The target is a penicillinase repressor from Micromonospora. Its binding site is a largely helical surface where leucines and alanines lie among charged side chains, and the binder is a 67-residue minibinder with two helices. All structures and effects on binding described here are inferred by computation, not observed.

Target sequence: MTRLGDLERAVMDVLWDTVPATSGGVTVREVAEALDGRELAYTTVMTVLDRLAGKGMVQREREGRAWRYRAAASREAHIAQLMLDALDLGGSRDAALVRFARSVTGTEADVLRAALGAEAGLTAPTTAPAAQPATGPAGADGATDR

Starting binder: SLSNLSSEEKIRYILALALIEYARFIVAMDKAGGDEEKKKEVIKRFDAQKKALKKYAKKILAEDDDQ

Predicted structure:
């Protein structure tokens, strides 16, 4: 990957970390202001947003009198999709899962046992990177991206 | 094959399966957005997948206890 990947990530972090005031997201100016410590030109931020939109990572919507930008998927969904894609990349999903199983710790296994026995703690999805939280959704599954 | 896995490794394999189903759920819930009917369908399917995984886990772990 390239230096452009780093700036693209910084822009995505702004989009993911900004609490949307409206359903449409944020403006180029708001992104540039959030990145003010990088001293980026307004046009650079707009160019990166356009590139991310071309990759399908950002959507643009007209809301009110301004164009606003938002991440096409939440940070958690983006990471989840990367994990699913990586499992398909190796040619043998079962082999990859067996190797993952051999690499996890006994603590992670204890968490699984507790979760399968308790179940009730499923909530918002904040857990995949932390290997624990009960943010798991109560009773949903992937219907659209199978 | 799973027959090559120790009891501890079988538990970890089940964890990996659970994480994958959770990842699928995260993606599907995100795609449903504000569509409450789609959200309900996604949740129902995840509940079904969790139940299936729990049955599978109990079967595998019970086979080890019989040893």
């Amino acid at each position: 990957m390239t230096r452009l990947g780093d700036l693209e990530r910084a822009v995505m972090d702004v989009l993911w970390d900004t609490v949307p005031a409206t359903s449409g997201g944020v403006t180029v100016r708001e992104v540039a202001e959030a990145l003010d410590g990088r001293e980026l030109a307004y046009t650079t931020v707009m160019t990166v947003l356009d590139r991310l939109a071309g990759k399908g990572m950002v959507q643009r919507e007209r809301e009110g009198r301004a164009w606003r930008y938002r991440a096409a998927a939440s940070r958690e969904a983006h990471i989840a999709q990367l994990m699913l894609d990586a499992l398909d990349l190796g040619g043998s999903r079962d082999a990859a899962l067996v190797r993952f199983a051999r690499s996890v710790t006994g603590t992670e296994a204890d968490v699984l046992r507790a979760a399968l026995g308790a179940e009730a703690g499923l909530t918002a999805p904040t857990t995949a990177p932390a290997a624990q939280p009960a943010t798991g959704p109560a009773g949903a599954d992937g219907a659209t991206d199978r | 094959s799973l027959s090559n896995l120790s009891s501890e490794e079988k538990i970890r394999y089940i964890l990996a399966l659970a994480l994958i189903e959770y990842a699928r759920f995260i993606v599907a819930m995100d795609k449903a957005g504000g569509d409450e009917e789609k959200k309900k369908e996604v949740i129902k399917r995840f509940d079904a997948q969790k139940k299936a995984l729990k049955k599978y886990a109990k079967k595998i772990l019970a086979e080890d206890d019989d040893q």

The binder's first helix supplies nearly all the starting contacts, from Glu9 beside the target's Arg102 to Asp30 beside the target's Ser74. Each candidate is made from, and compared with, the best design so far, called the baseline. Edits always refer to binder residues.

The binder is first changed by R12I, F25I and V27S, and what follows is a predicted impairment of binding. Arg12 lies against the target's Ala101 and Val104 and hydrogen-bonds to the Val104 backbone, which an isoleucine side chain cannot do. Val27 covers the target's Ala80 and Gln81, while Phe25 has no lasting contact. The candidate cannot be placed reliably, and the edits cannot be judged separately.

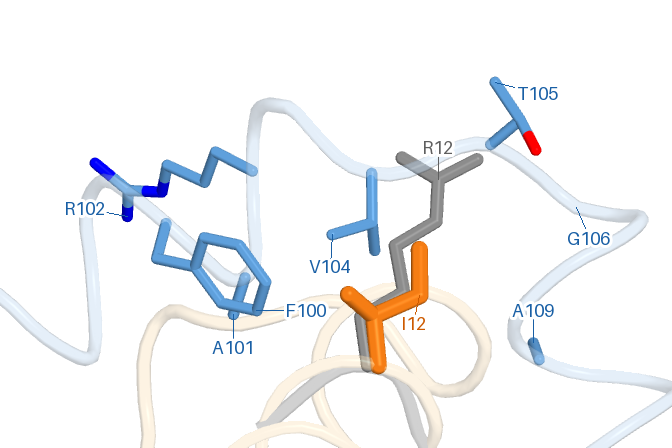
R12I on the baseline's pose near target Ala101 and Val104, with the old side chain gray, the new one orange and target residues blue. Throughout, dashed lines are the polar contacts of just the one model drawn; the text counts only contacts that most of the models share.

Against the baseline, R12K, A23I and V27N together are computed to bind worse. Lysine keeps the charge of Arg12 but lacks its guanidinium group, isoleucine puts a branched side chain where Ala23 meets the target's Ala80 and Leu84, and asparagine makes position 27 polar. Any of these could explain why no dependable pose emerges.

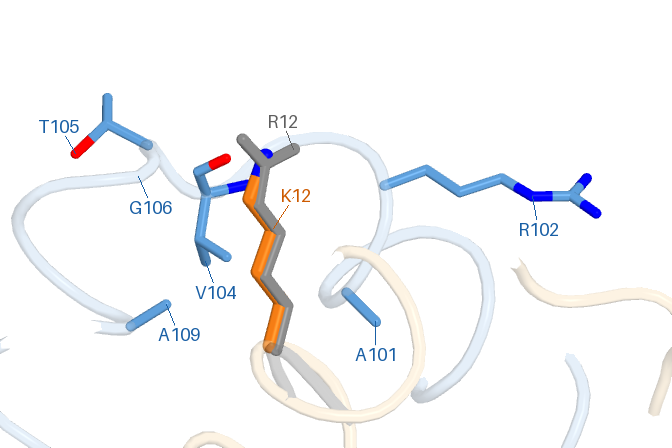
R12K on the baseline's pose near target Ala101 and Val104.

Combining F25I, I26K and K31V is predicted to disfavor binding. Of the original residues, only Ile26 consistently touches the target, at Glu76, Ala77 and Ala80. Lysine may suit those alanines poorly despite the nearby acid, but the pose is uncertain and the edit is not isolated.

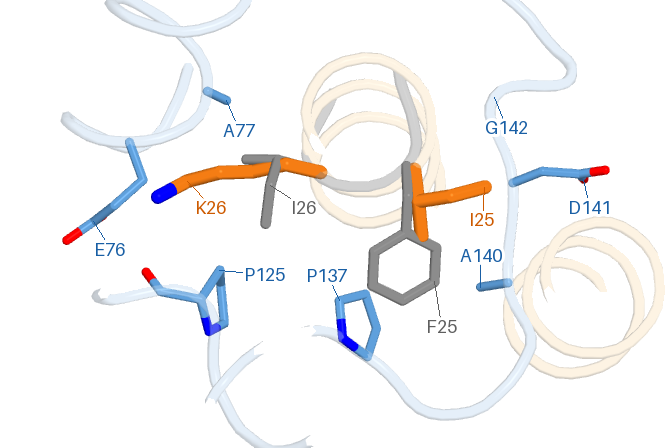
I26K and F25I on the baseline's pose, with target Glu76 and Ala77.

R45W leaves predicted affinity about where it is. The binder repositions, but neither arginine nor tryptophan at this second-helix position holds a contact with the target.

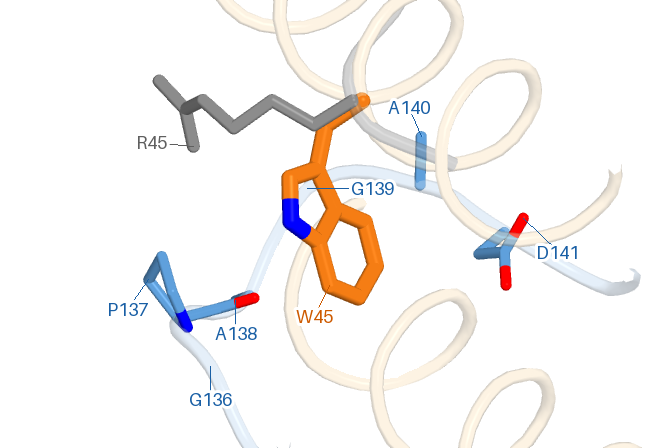
R45W near target Pro137 and Ala138, with the old binder laid onto the new pose.

The candidate with N4S, I20V and R24K is predicted to bind better and becomes the baseline. In an adjusted pose, Val20 keeps the contact Ile20 makes with the target's Leu97 but gives up Leu87. Lys24, like the arginine, rests on the target's Leu84 near the like charge of Arg93, and loop position 4 still only grazes the target's Arg102. These contacts do not explain the gain or assign it to one edit.

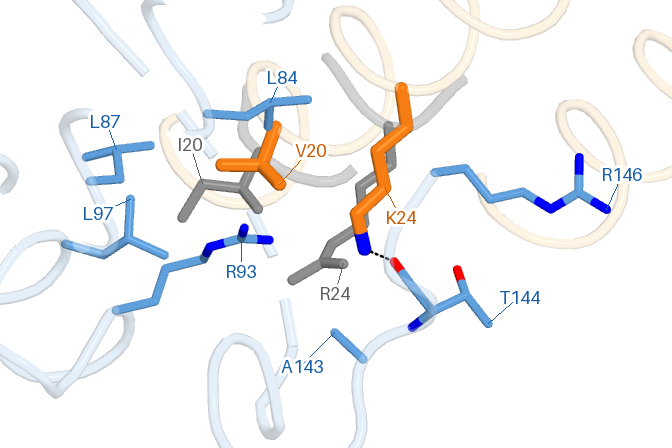
I20V and R24K with target Leu84, Leu87, Arg93 and Leu97.

The V20T change hurts predicted binding and leaves the pose unresolved. Threonine is nearly the shape of valine but replaces a methyl with a hydroxyl, so the contact with the target's Leu97 probably needs a nonpolar surface.

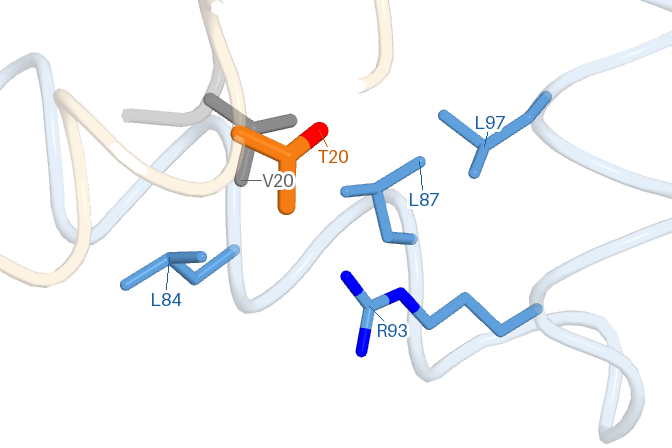
V20T with target Leu87 and Leu97.

Next come R12L, K24N and Y56M, and the modelled consequence is weaker binding, without a trustworthy pose. Leucine cannot make the hydrogen bond from Arg12 to the target's Val104 backbone, and asparagine offers the target's Leu84 less hydrocarbon than Lys24 does. Tyr56 has no regular contact to lose. Every replacement of Arg12 fares worse, though always alongside other edits.

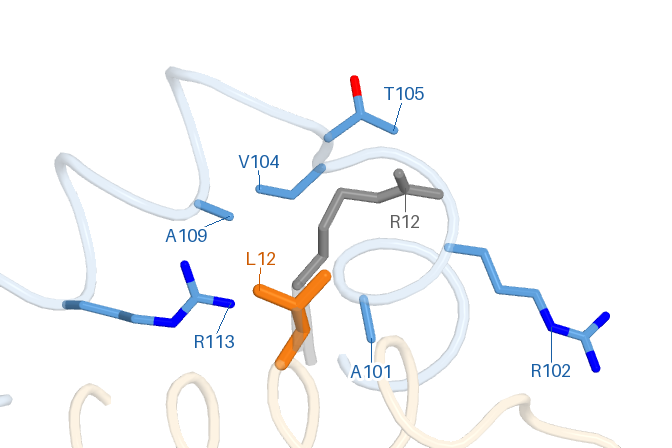
R12L with target Ala101 and Val104.

Compared with the baseline, E9D is computed to be roughly equivalent. The shorter acid keeps the salt bridge to the target's Arg102 but loses the packing against it. As the binder shifts, its Leu19 meets the target's Phe100 and its Arg12 lets go of Val104, so that backbone hydrogen bond appears dispensable here.

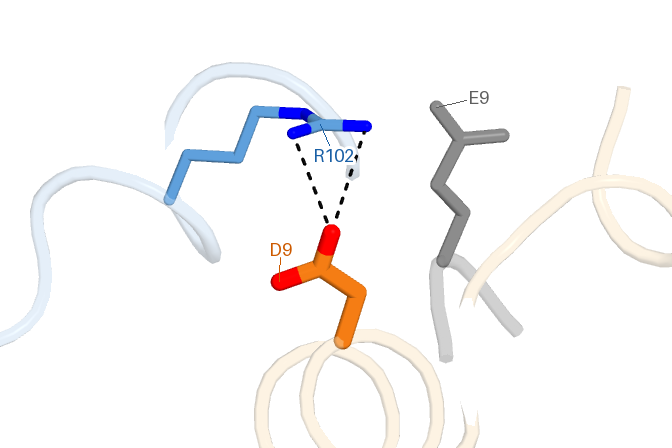
E9D with target Arg102.

L15K, within the binding helix, is predicted to disfavor binding. Leu15 only brushes the target's Ala109 and Leu112, yet the lysine candidate has no reliable pose. A positive charge may be unwelcome beside these nonpolar residues and the target's Arg113.

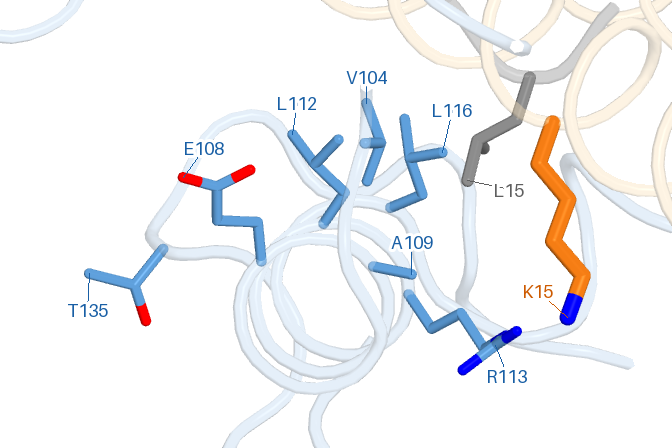
L15K with target Ala109, Leu112 and Arg113.

Restoring arginine by K24R keeps expected affinity essentially unchanged. Either side chain leans on the target's Leu84 near Arg93, although the shifted pose adds a contact between binder Lys54 and target Leu122. This suggests that the earlier gain owes little to R24K alone.

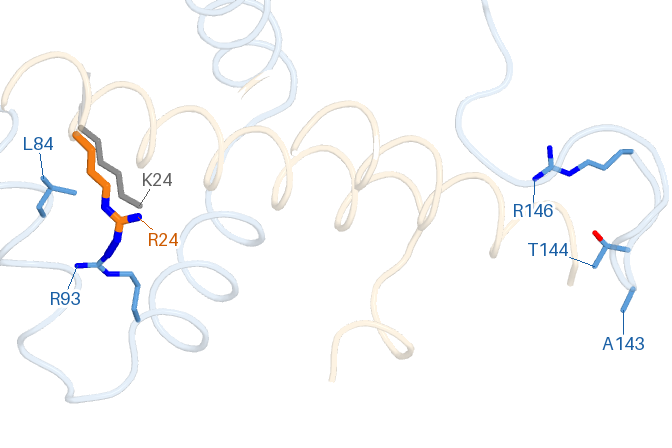
K24R with target Leu84 and Arg93.

The Q49D candidate brings no clear gain or loss in predicted binding. Neither glutamine nor aspartate engages the target from this second-helix position, though the binder moves and its Glu9 loses packing against the target's Arg102.

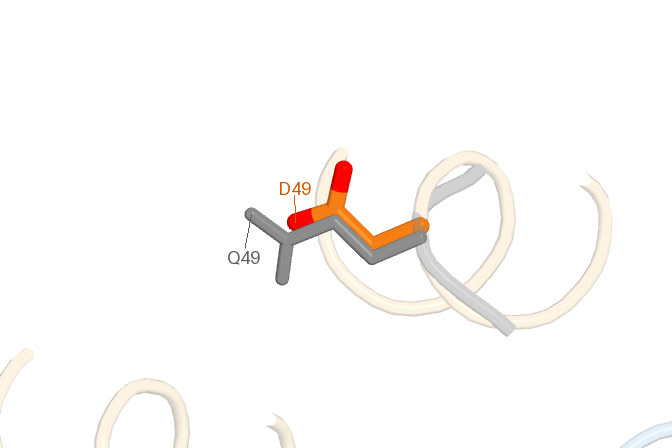
Q49D with the old binder laid onto the new pose and no target residue close enough to draw.

The V20L change hurts computed binding, and the candidate cannot be positioned with confidence. Leucine is nonpolar, but it branches farther from the backbone than valine or isoleucine, both of which contact the target's Leu97. Shape therefore seems to matter here as well as polarity.

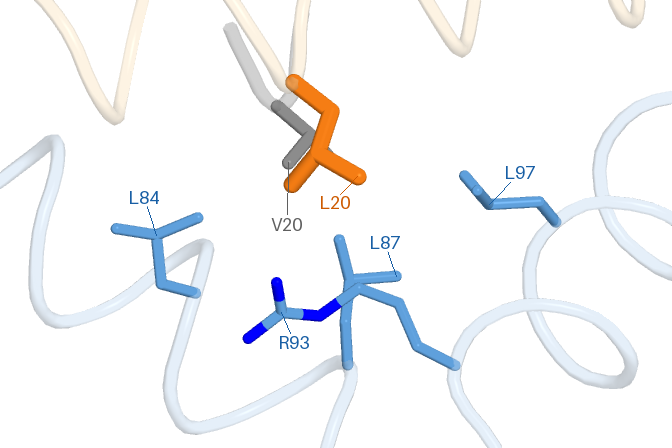
V20L with target Leu84, Leu87 and Leu97.

When the binder is changed by Q49L, the prediction is impaired binding, with an uncertain pose. Gln49 has no persistent contact and aspartate is tolerated in its place, so the contacts do not explain this result.

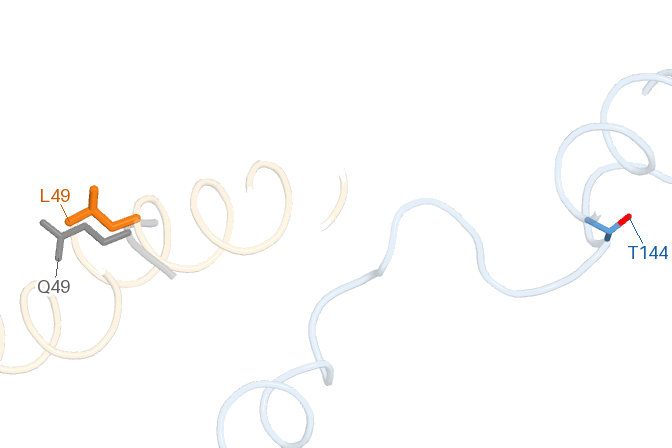
Q49L with target Thr144.

Relative to the baseline, S1W, R45E and K50L together are computed to bind far worse, and no credible pose is found. None of the original residues holds on to the target. Added hydrophobic surface or lost positive charge could contribute, but the contacts offer no explanation.

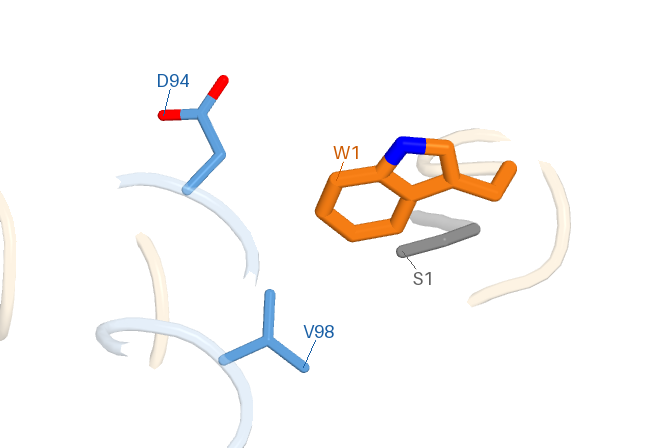
S1W with target Asp94 and Val98.

R45Y has an approximately neutral influence on predicted binding. The pose moves, but tyrosine, like arginine and tryptophan, finds no lasting partner on the target.

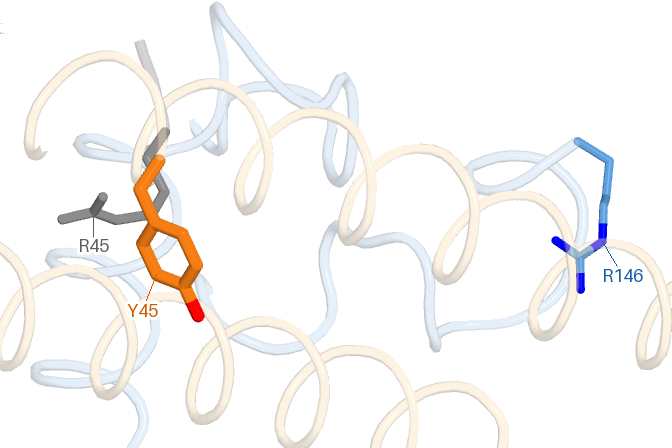
R45Y with target Arg146.

Reversing that charge with R45E also leaves modelled affinity about the same, again with a shifted pose and no sustained contact. The large loss seen with S1W and K50L therefore probably arises from those edits or from the combination.

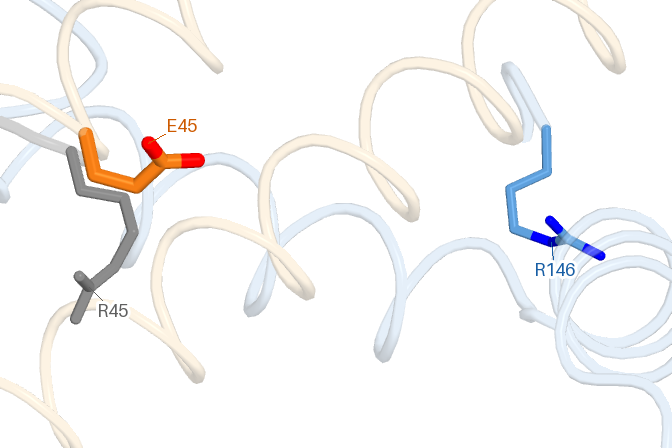
R45E with target Arg146.

The A23L candidate is predicted to bind far better and becomes the baseline. Alanine touches the target's Ala80 and Leu84, and leucine keeps both while extending to Met83. The binder resettles, bringing its Leu17 against the target's Leu97. Leucine plausibly fills hydrophobic space that a methyl group leaves empty. The earlier A23I belongs to a poorer candidate with other edits, so bulk alone cannot be assumed to suffice.

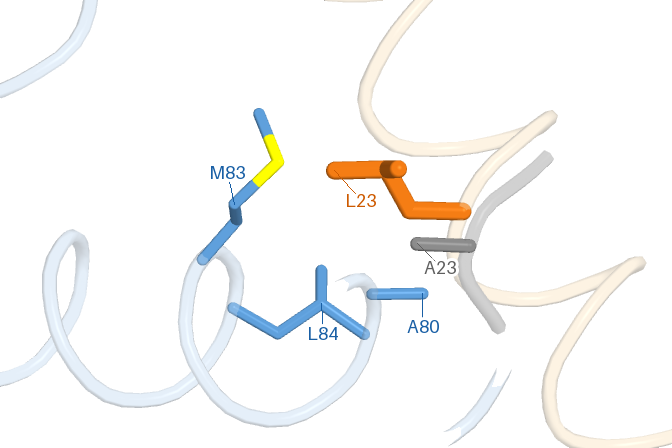
A23L with target Ala80, Met83 and Leu84.

The Y22R change greatly helps predicted binding and is carried forward. Tyr22 makes no consistent contact, whereas arginine lies along the target's Leu116 and forms a salt bridge with Glu119. Its hydrocarbon stem and charged tip seem well matched to a leucine beside an acid. Binder Ile14 and Leu15 also gain the target's Leu122, and binder Lys50 reaches Glu119, while Leu17 loosens from the target's Leu97.

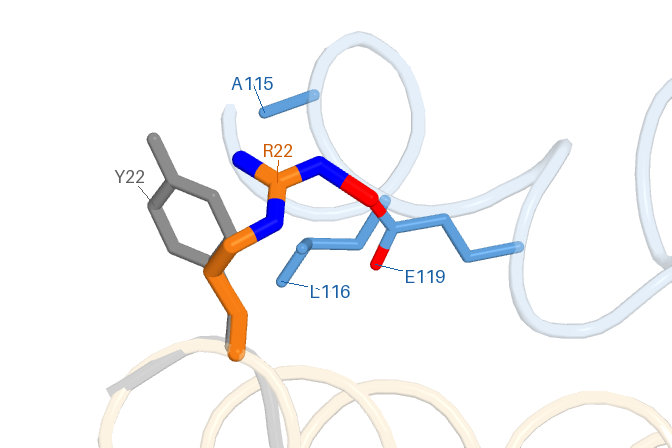
Y22R with target Ala115, Leu116 and Glu119.

The binder is then changed by L5M, L15G and L17K, and the predicted result is weaker binding. Met5 adds the target's Val98 to its Arg102 contact, and Lys17 trades a faint touch on the target's Leu97 for a salt bridge with Asp94. Binder Glu8 and Glu9 pair with the target's Arg113 and Arg102, and binder Ile11 meets Leu116. However, Leu15 in the baseline nestles among the target's Leu112, Arg113, Leu116 and Leu122, whereas glycine merely skims that region and tends to destabilize helices. Binder Arg12, Ile14 and Ala16 also lose the target's Val104, Leu122 and Phe100, respectively. The lost packing probably outweighs the new salt bridges, though no edit is isolated.

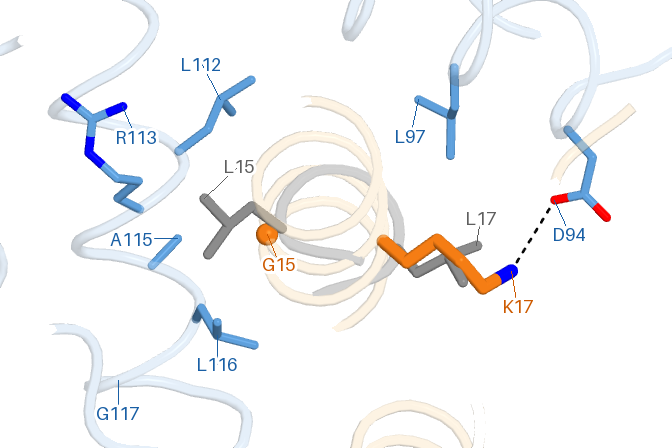
L15G and L17K with target Asp94, Leu97, Leu112 and Leu116.

The best design overall carries N4S, I20V, Y22R, A23L and R24K. It is predicted to bind far better than the starting binder, with a confidently modelled interface.

Final binder: SLSSLSSEEKIRYILALALVERLKFIVAMDKAGGDEEKKKEVIKRFDAQKKALKKYAKKILAEDDDQ

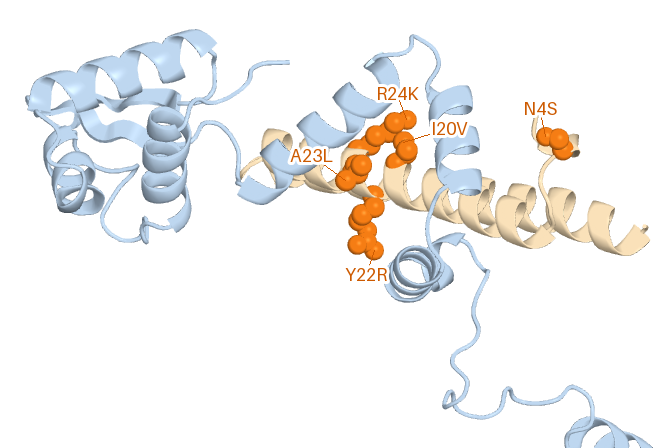
The final complex, with the target pale blue, the binder pale orange and side chains that differ from the start as orange spheres.

Against this target, the predictions favor a helix with a closely fitted nonpolar face. On the binder, they favor leucine at 23 for the target's Ala80, Met83 and Leu84, a nonpolar beta-branched residue at 20 for Leu97, and leucine at 15 for the patch around Leu112 and Leu116. Arginine at 22 serves both the target's Leu116 and its Glu119. Binder Arg12, Ile26 and Val27 seem worth retaining, although the evidence comes from combined edits. Toward the ends of the interface, binder Ser4 and Asp30 hydrogen-bond to the target's Arg102 and Ser74, and the second helix adds Lys50, Leu53 and Lys54 around the target's Glu119 to Gly121.

Binder position 9 accepts either acid, 24 accepts lysine or arginine, and 45 tolerates every replacement tried. The predictions argue against threonine or leucine at 20, lysine and probably glycine at 15, leucine at 49, and giving up nonpolar packing in exchange for salt bridges.